# Side-chain substitutions in a minibinder against a conserved domain protein

The target is annotated as a conserved domain protein, and the sequence used here may represent one domain of it.

Target sequence: MQYNEIIKQLREDRDLTQEQIATILNCSQTAYSKYEKGLREISIQNLIKLAKFYNVSMDYITGLTSNPKPNYITKNKIDINNNFGKINIK

The starting design is a minibinder of 89 residues: SNLVGFLYFIRSSEEVAMKVGKALVEQLLKKGIKAKMKVTVLPVNSDTVAVLLNVDSKDKKLRRKVKKFFKKNKKDIEKMIEKIIKENQ

Predicted structure:
Amino acid sequence: MQYNEIIKQLREDRDLTQEQIATILNCSQTAYSKYEKGLREISIQNLIKLAKFYNVSMDYITGLTSNPKPNYITKNKIDINNNFGKINIK
Amino acid sequence: SNLVGFLYFIRSSEEVAMKVGKALVEQLLKKGIKAKMKVTVLPVNSDTVAVLLNVDSKDKKLRRKVKKFFKKNKKDIEKMIEKIIKENQ
Repeated sequence: MQYNEIIKQLREDRDLTQEQIATILNCSQTAYSKYEKGLREISIQNLIKLAKFYNVSMDYITGLTSNPKPNYITKNKIDINNNFGKINIK
Repeated sequence: SNLVGFLYFIRSSEEVAMKVGKALVEQLLKKGIKAKMKVTVLPVNSDTVAVLLNVDSKDKKLRRKVKKFFKKNKKDIEKMIEKIIKENQ
């Protein structure tokens, strides 16, 4: 998959709107829509911002791997597995 | 997809944004939601931070319940967020 299709899938998987992602990138919804359609190239800096936002590797978001796991630890997040009603916050 | 996301933009610090994320998780825990939950905090610009709550469950009925909770309680959640921001300013 090419990066434009991957960023569309990441957004749709989370039920997020194009307007919401455009706000993250400080661009118009129309400009963001063109990135997803492959009609406009996204900057590397904006793609890095999306990789951090979705917590995926740059290799994944660029289509070089099918493994979304990042190669480094991201900070400023909470990760909770509440299958049994217990909390483990870091 | 097994995910559902809820995104908020707040005019505050990353530290306060993390407190907002924790409060969102606590709302779902009070409802007895049994799912993986992940909060990501990302600066957007000089005064605004994005808070993304991801809820991950294979149970489609549970994902629908979570969506309905946030839709039904939109104003209450917004008031909770505003209170957290105000208390930490």

The site has a helical region, running from target Asp13 to Asn26 and including Phe53, and an extended segment from target Asn76 to Asn82. Side chains from the binder's three strands lie against the helical region. Its second strand also pairs with the extended segment, with its first helix alongside. All binding outcomes are computational estimates drawn from predicted structures, and neither the structures nor the outcomes have been measured. Each mutant is compared with the parent sequence, meaning the best design up to that point.

1. K22L replaces a lysine in the binder's first helix that rests against target Ile78. The mutant is predicted to bind more tightly and becomes the parent sequence. Leu22 keeps the contact, and its nonpolar side chain probably suits isoleucine better. Other changes may contribute: binder Lys38 gains a salt bridge to target Asp79, while target Asn76 loses a hydrogen bond to binder Glu14 and gains one to the backbone of binder Val41.

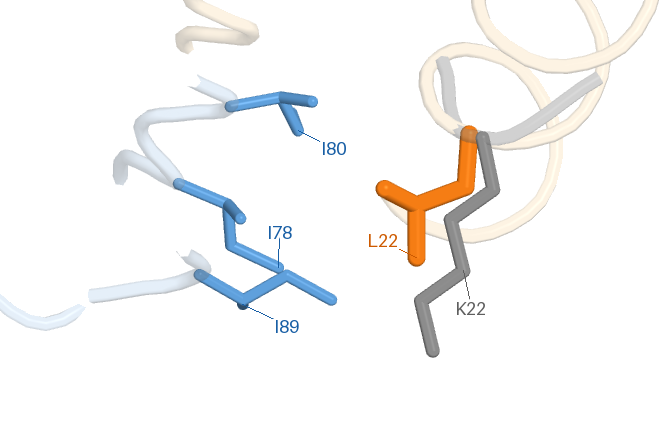
K22L beside target Ile78 and Ile80, with the old side chain in gray, the new one in orange and target residues in blue. Here and below, any dashes link polar atoms that lie close in one sampled model; the discussion ignores those that don't recur across predictions.

2. V44M alters a valine in the binder's second strand that touches target Ile24. This mutant is predicted to bind far more weakly. Methionine reaches target Thr23 as well as Ile24, so wider contact is not necessarily better. A compact, β-branched residue may fit this strand position better than a long, flexible one.

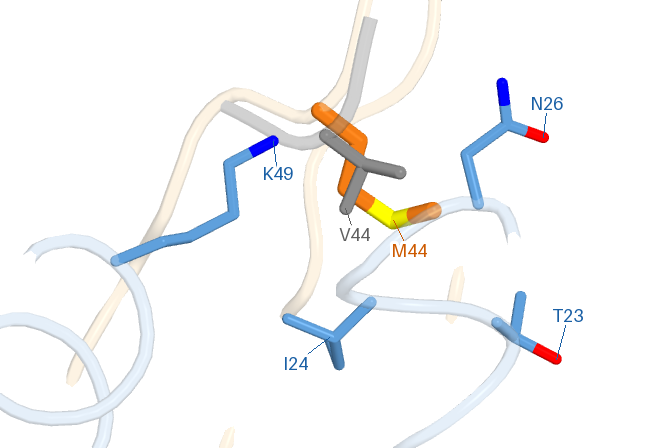
V44M with target Thr23, Ile24, Asn26 and Lys49.

3. A35K changes a binder loop alanine whose backbone hydrogen-bonds to that of target Asn82. The resulting protein is predicted to bind much more weakly. The bond disappears, Lys35 only grazes target Ile80, and binder Val41 no longer rests against target Asn76. The long side chain may unsettle the loop leading into the paired strand.

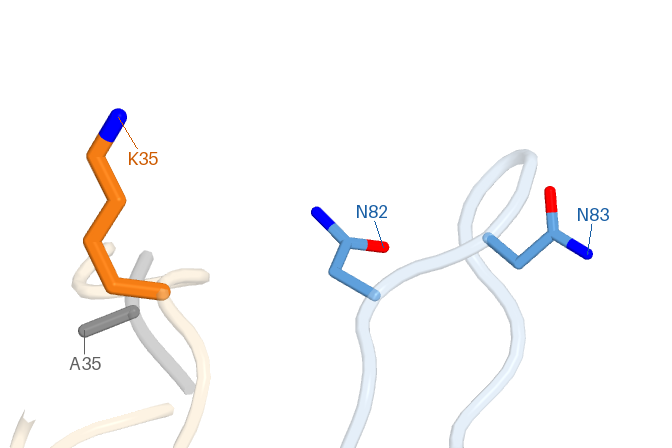
A35K near target Asn82 and Asn83.

4. V44H puts histidine in place of the binder valine lying against target Ile24. With this substitution the design is predicted to bind far more weakly. The model does not place the histidine reliably, so its contacts offer no explanation. As with methionine, a larger residue may be poorly accommodated.

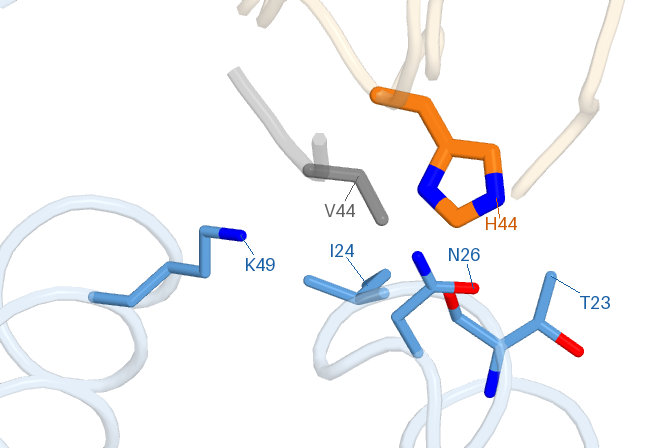
V44H with target Thr23, Ile24 and Asn26.

5. K38R exchanges a lysine in the binder's second strand that touches target Lys77 and forms a salt bridge with target Asp79. The mutant is predicted to bind more tightly, and K38R joins K22L in the parent sequence. Arginine keeps the bridge and reaches target Asn55, which also gains a hydrogen bond from binder Thr40. The reach of the broad guanidinium group plausibly outweighs its closeness to the like charge of Lys77.

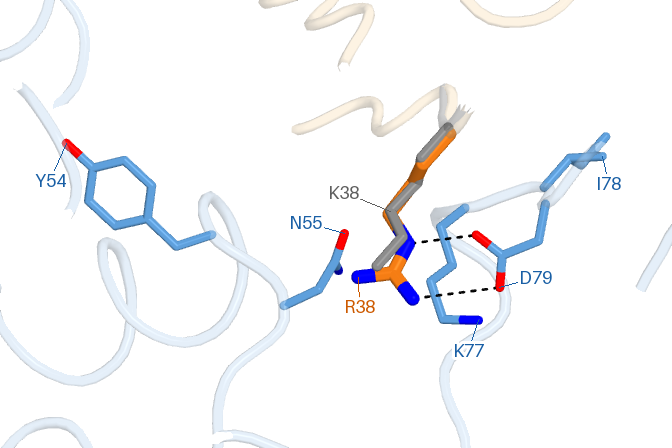
K38R among target Asn55, Lys77 and Asp79.

6. I33Y replaces a binder loop residue whose backbone hydrogen-bonds to target Asn82. Predicted binding is essentially unchanged, and the parent sequence is retained. Tyrosine makes the same bond, presumably because this main-chain interaction depends little on the side chain.

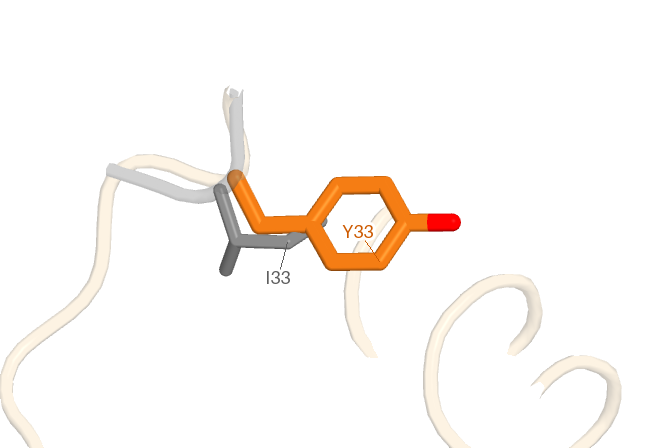
I33Y, with no target residue near enough to be drawn.

7. F9W enlarges an aromatic residue in the binder's first strand that lies on target Thr23 and Ile24. The tryptophan mutant is predicted to bind much more weakly. It touches the same residues, so the contacts do not explain the loss. The larger ring may match this helical surface less closely.

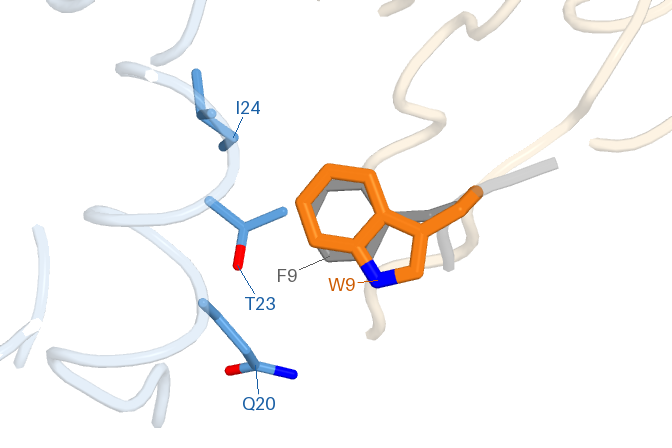
F9W beside target Gln20, Thr23 and Ile24.

8. L52K places lysine in the binder's third strand, where leucine contacts target Leu16 and Phe53. The design is then predicted to bind far more weakly. Lysine retains Phe53 but loses Leu16, and the backbone bond between binder Gly5 and target Arg14 disappears. A charge is probably costly in this hydrophobic patch, as is the lost packing.

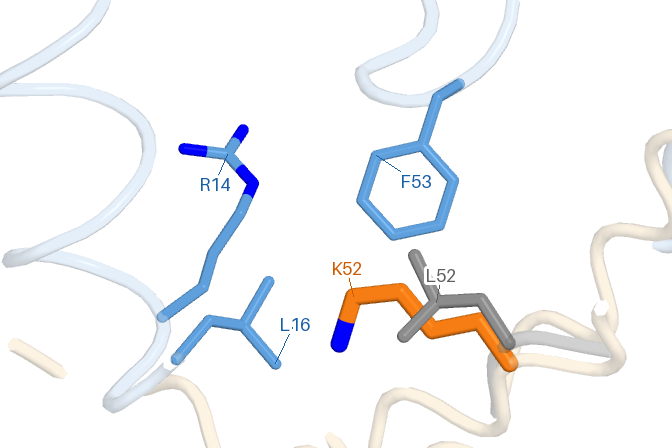
L52K with target Arg14, Leu16 and Phe53.

9. V39L lengthens a binder residue whose backbone pairs with target Ile78. This mutant is predicted to bind more weakly. The pairing survives, but binder Met18 and Leu22 lose their contacts with target Lys77 and Ile78, respectively. Leucine may crowd the neighboring helix away from the target strand.

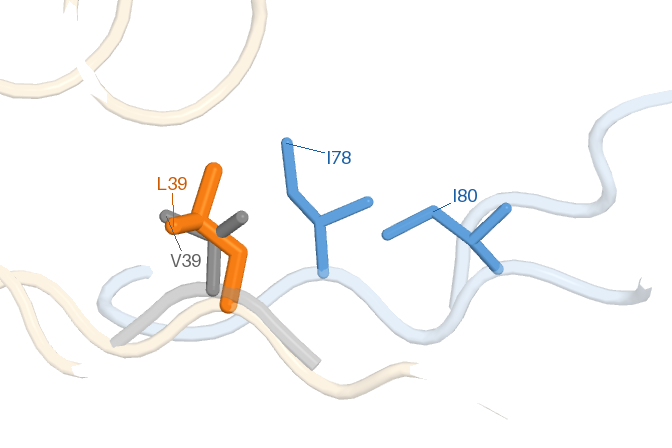
V39L next to target Ile78 and Ile80.

10. M37E introduces an acid where the binder's backbone pairs with target Ile80. The glutamate mutant is predicted to bind more weakly. It keeps the pairing and even adds a hydrogen bond to target Asn82. That gain may not repay the cost of partly desolvating a carboxylate beside nonpolar Ile80.

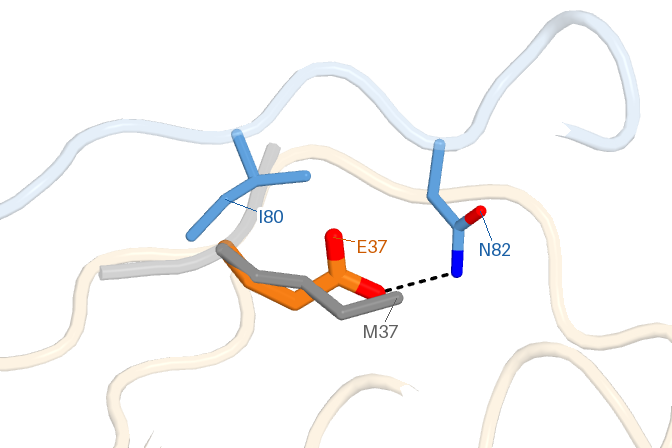
M37E with target Ile80 and Asn82.

11. F9Y adds a hydroxyl to the binder ring that rests on target Thr23 and Ile24. The mutant is predicted to bind far more weakly. Tyrosine preserves these contacts and hydrogen-bonds to the backbone of target Gln20, while binder Thr40 loses its bond to target Asn55. Taken with F9W, this suggests a fit that tolerates little beyond the plain phenyl ring.

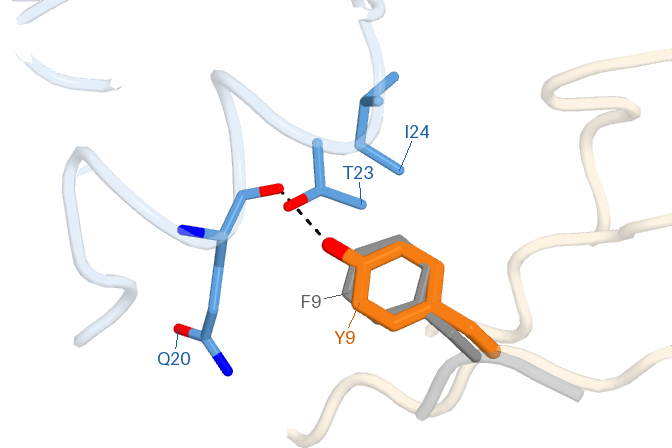
F9Y beside target Gln20, Thr23 and Ile24.

12. N54T changes an asparagine in the binder's third strand that lies against target Arg14. Predicted to bind more tightly, this mutant becomes the parent sequence. Threonine also touches Arg14, and no new contact accounts for the gain. Its preference for β structure may steady the strand.

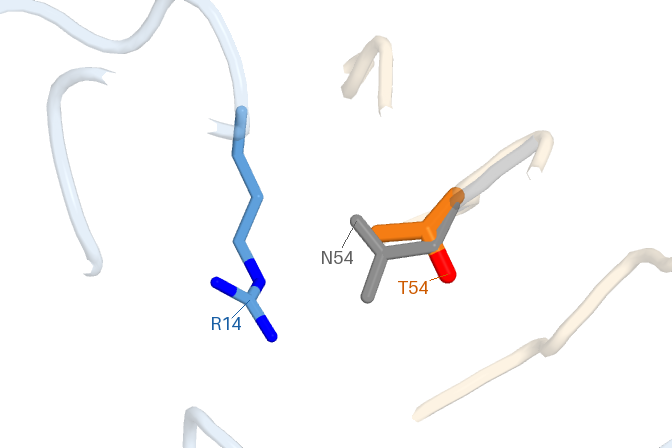
N54T next to target Arg14.

13. L52A shortens the binder leucine that contacts target Leu16 and Phe53. The alanine mutant is predicted to bind much more weakly. It still touches Phe53 but no longer reaches Leu16. Since no charge is introduced, the result suggests that filling this hydrophobic space matters in itself.

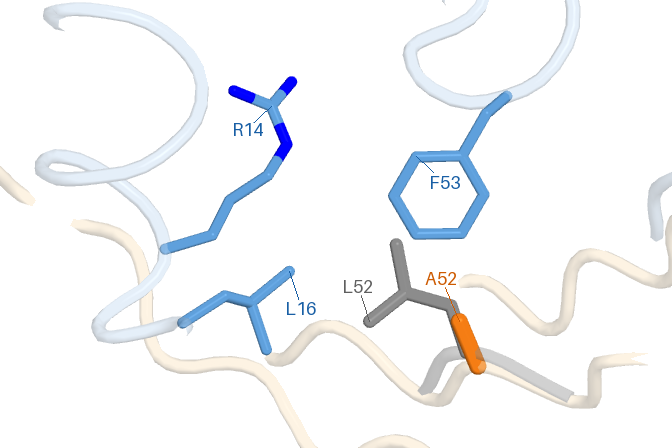
L52A with target Arg14, Leu16 and Phe53.

14. I85V trims a residue in the binder's second helix that has no persistent contact with the target. The mutant is predicted to bind about as tightly as the parent sequence and is not kept. Valine also stays out of the interface, which probably explains the tolerance.

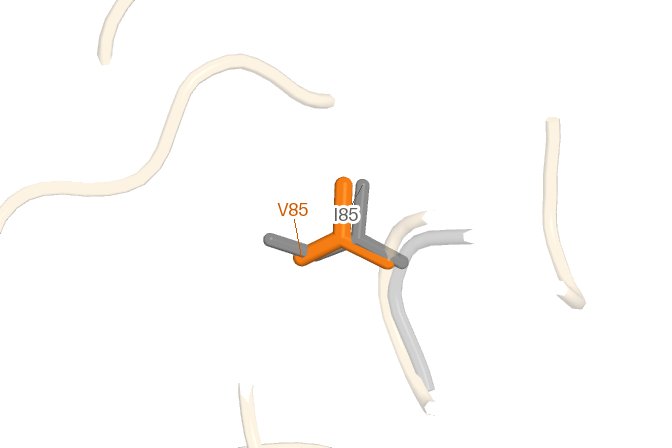
I85V in the binder, with no target residue within drawing range.

15. K67R replaces a lysine in the binder's second helix that forms a salt bridge with target Asp15. Predicted binding stays about the same, so lysine remains. Arginine makes the same bridge, suggesting that either positive group serves.

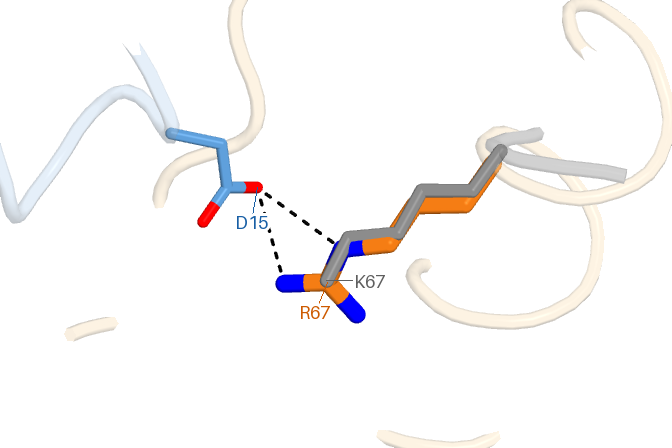
K67R opposite target Asp15.

16. N45H alters a residue in the binder's second strand that only brushes target Asn26. There is no appreciable change in predicted binding, and the substitution is not adopted. Histidine is equally peripheral. Binder Val44 loses its backbone hydrogen bond to Asn26, apparently at little cost.

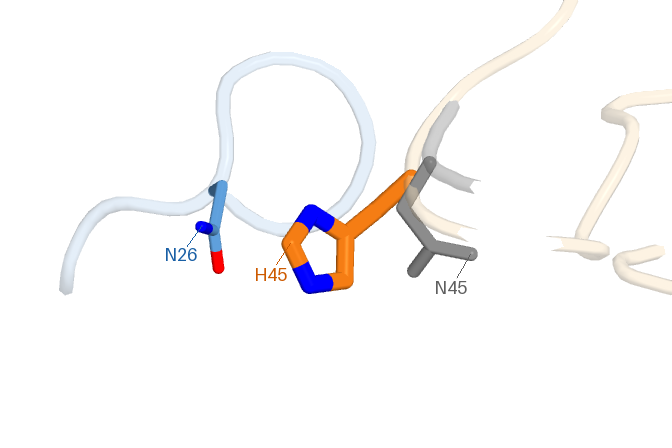
N45H near target Asn26.

17. L29W enlarges a leucine in the binder's first helix that touches target Asn82. The mutant is predicted to bind about equally well, leaving the parent sequence in place. Tryptophan instead contacts target Ile80 and Ile87, while binder Ile33 and Ala35 lose their backbone bonds to Asn82. The gains and losses may cancel.

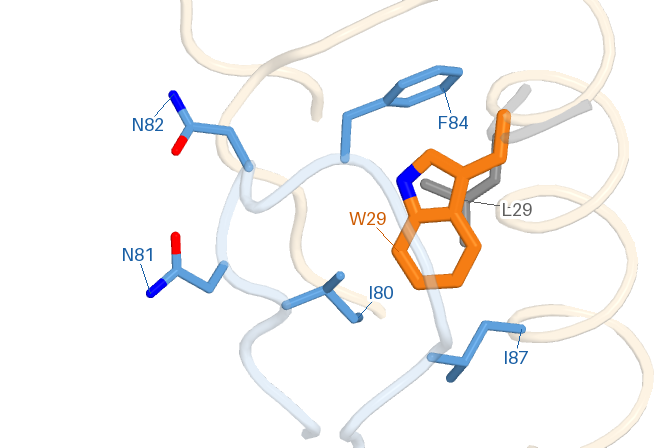
L29W among target Ile80, Asn82 and Ile87.

18. L52Y puts an aromatic ring where binder leucine meets target Leu16 and Phe53. This mutant is predicted to bind more weakly. Tyrosine keeps only Phe53, binder Leu42 shifts from target Phe53 to target Lys49, and binder Gly5 loses its backbone bond to target Arg14. Lysine, alanine and tyrosine all lose Leu16, so leucine's shape probably matters as well as its hydrophobicity.

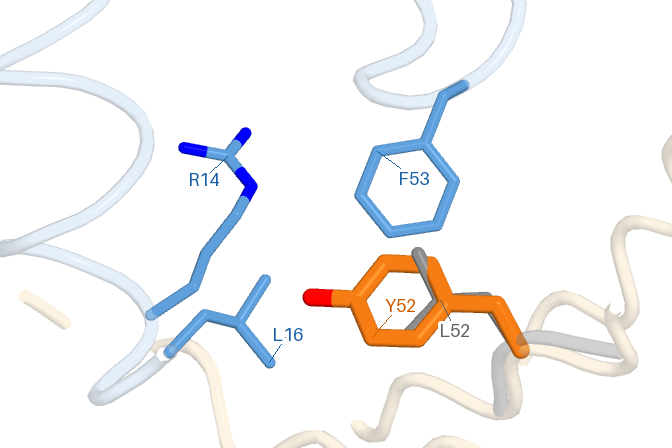
L52Y with target Arg14, Leu16 and Phe53.

The best design is K22L+K38R+N54T. It is predicted to bind far more tightly than the starting design, and its interface is modelled with confidence.

Final sequence: SNLVGFLYFIRSSEEVAMKVGLALVEQLLKKGIKAKMRVTVLPVNSDTVAVLLTVDSKDKKLRRKVKKFFKKNKKDIEKMIEKIIKENQ

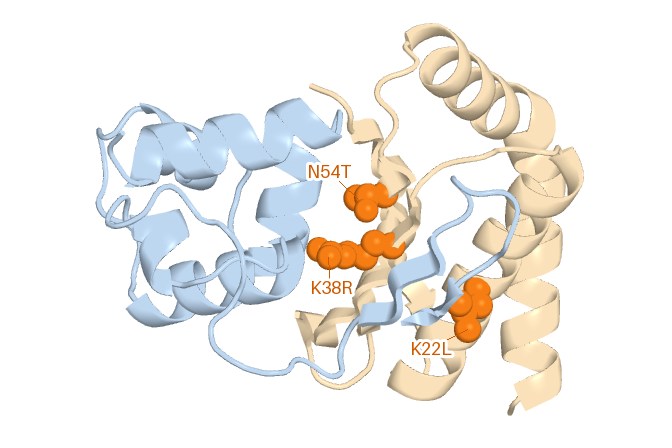
The final complex, with the target in pale blue, the binder in pale orange and the side chains changed by K22L+K38R+N54T as orange spheres.

Against the target's helical region, the predictions favor closely fitted nonpolar side chains: binder Phe9 on target Thr23 and Ile24, binder Val44 on target Ile24, and binder Leu52 spanning target Leu16 and Phe53. Threonine is preferred to asparagine at binder position 54, beside target Arg14. Either lysine or arginine at binder position 67 can pair with target Asp15.

Along the target's extended segment, the predictions favor backbone pairing through binder Ala35, Met37, Val39 and Val41. This is supported by nonpolar binder Leu22 against target Ile78, and by binder Arg38 reaching target Asp79 and Asn55.

Within the binder, the predictions disfavor larger side chains at positions 9, 39 and 44, lysine at 35, glutamate at 37, and charged, very small or aromatic replacements at 52. An added hydrogen bond or contact is no assurance of tighter predicted binding when it displaces a nonpolar residue that already fits.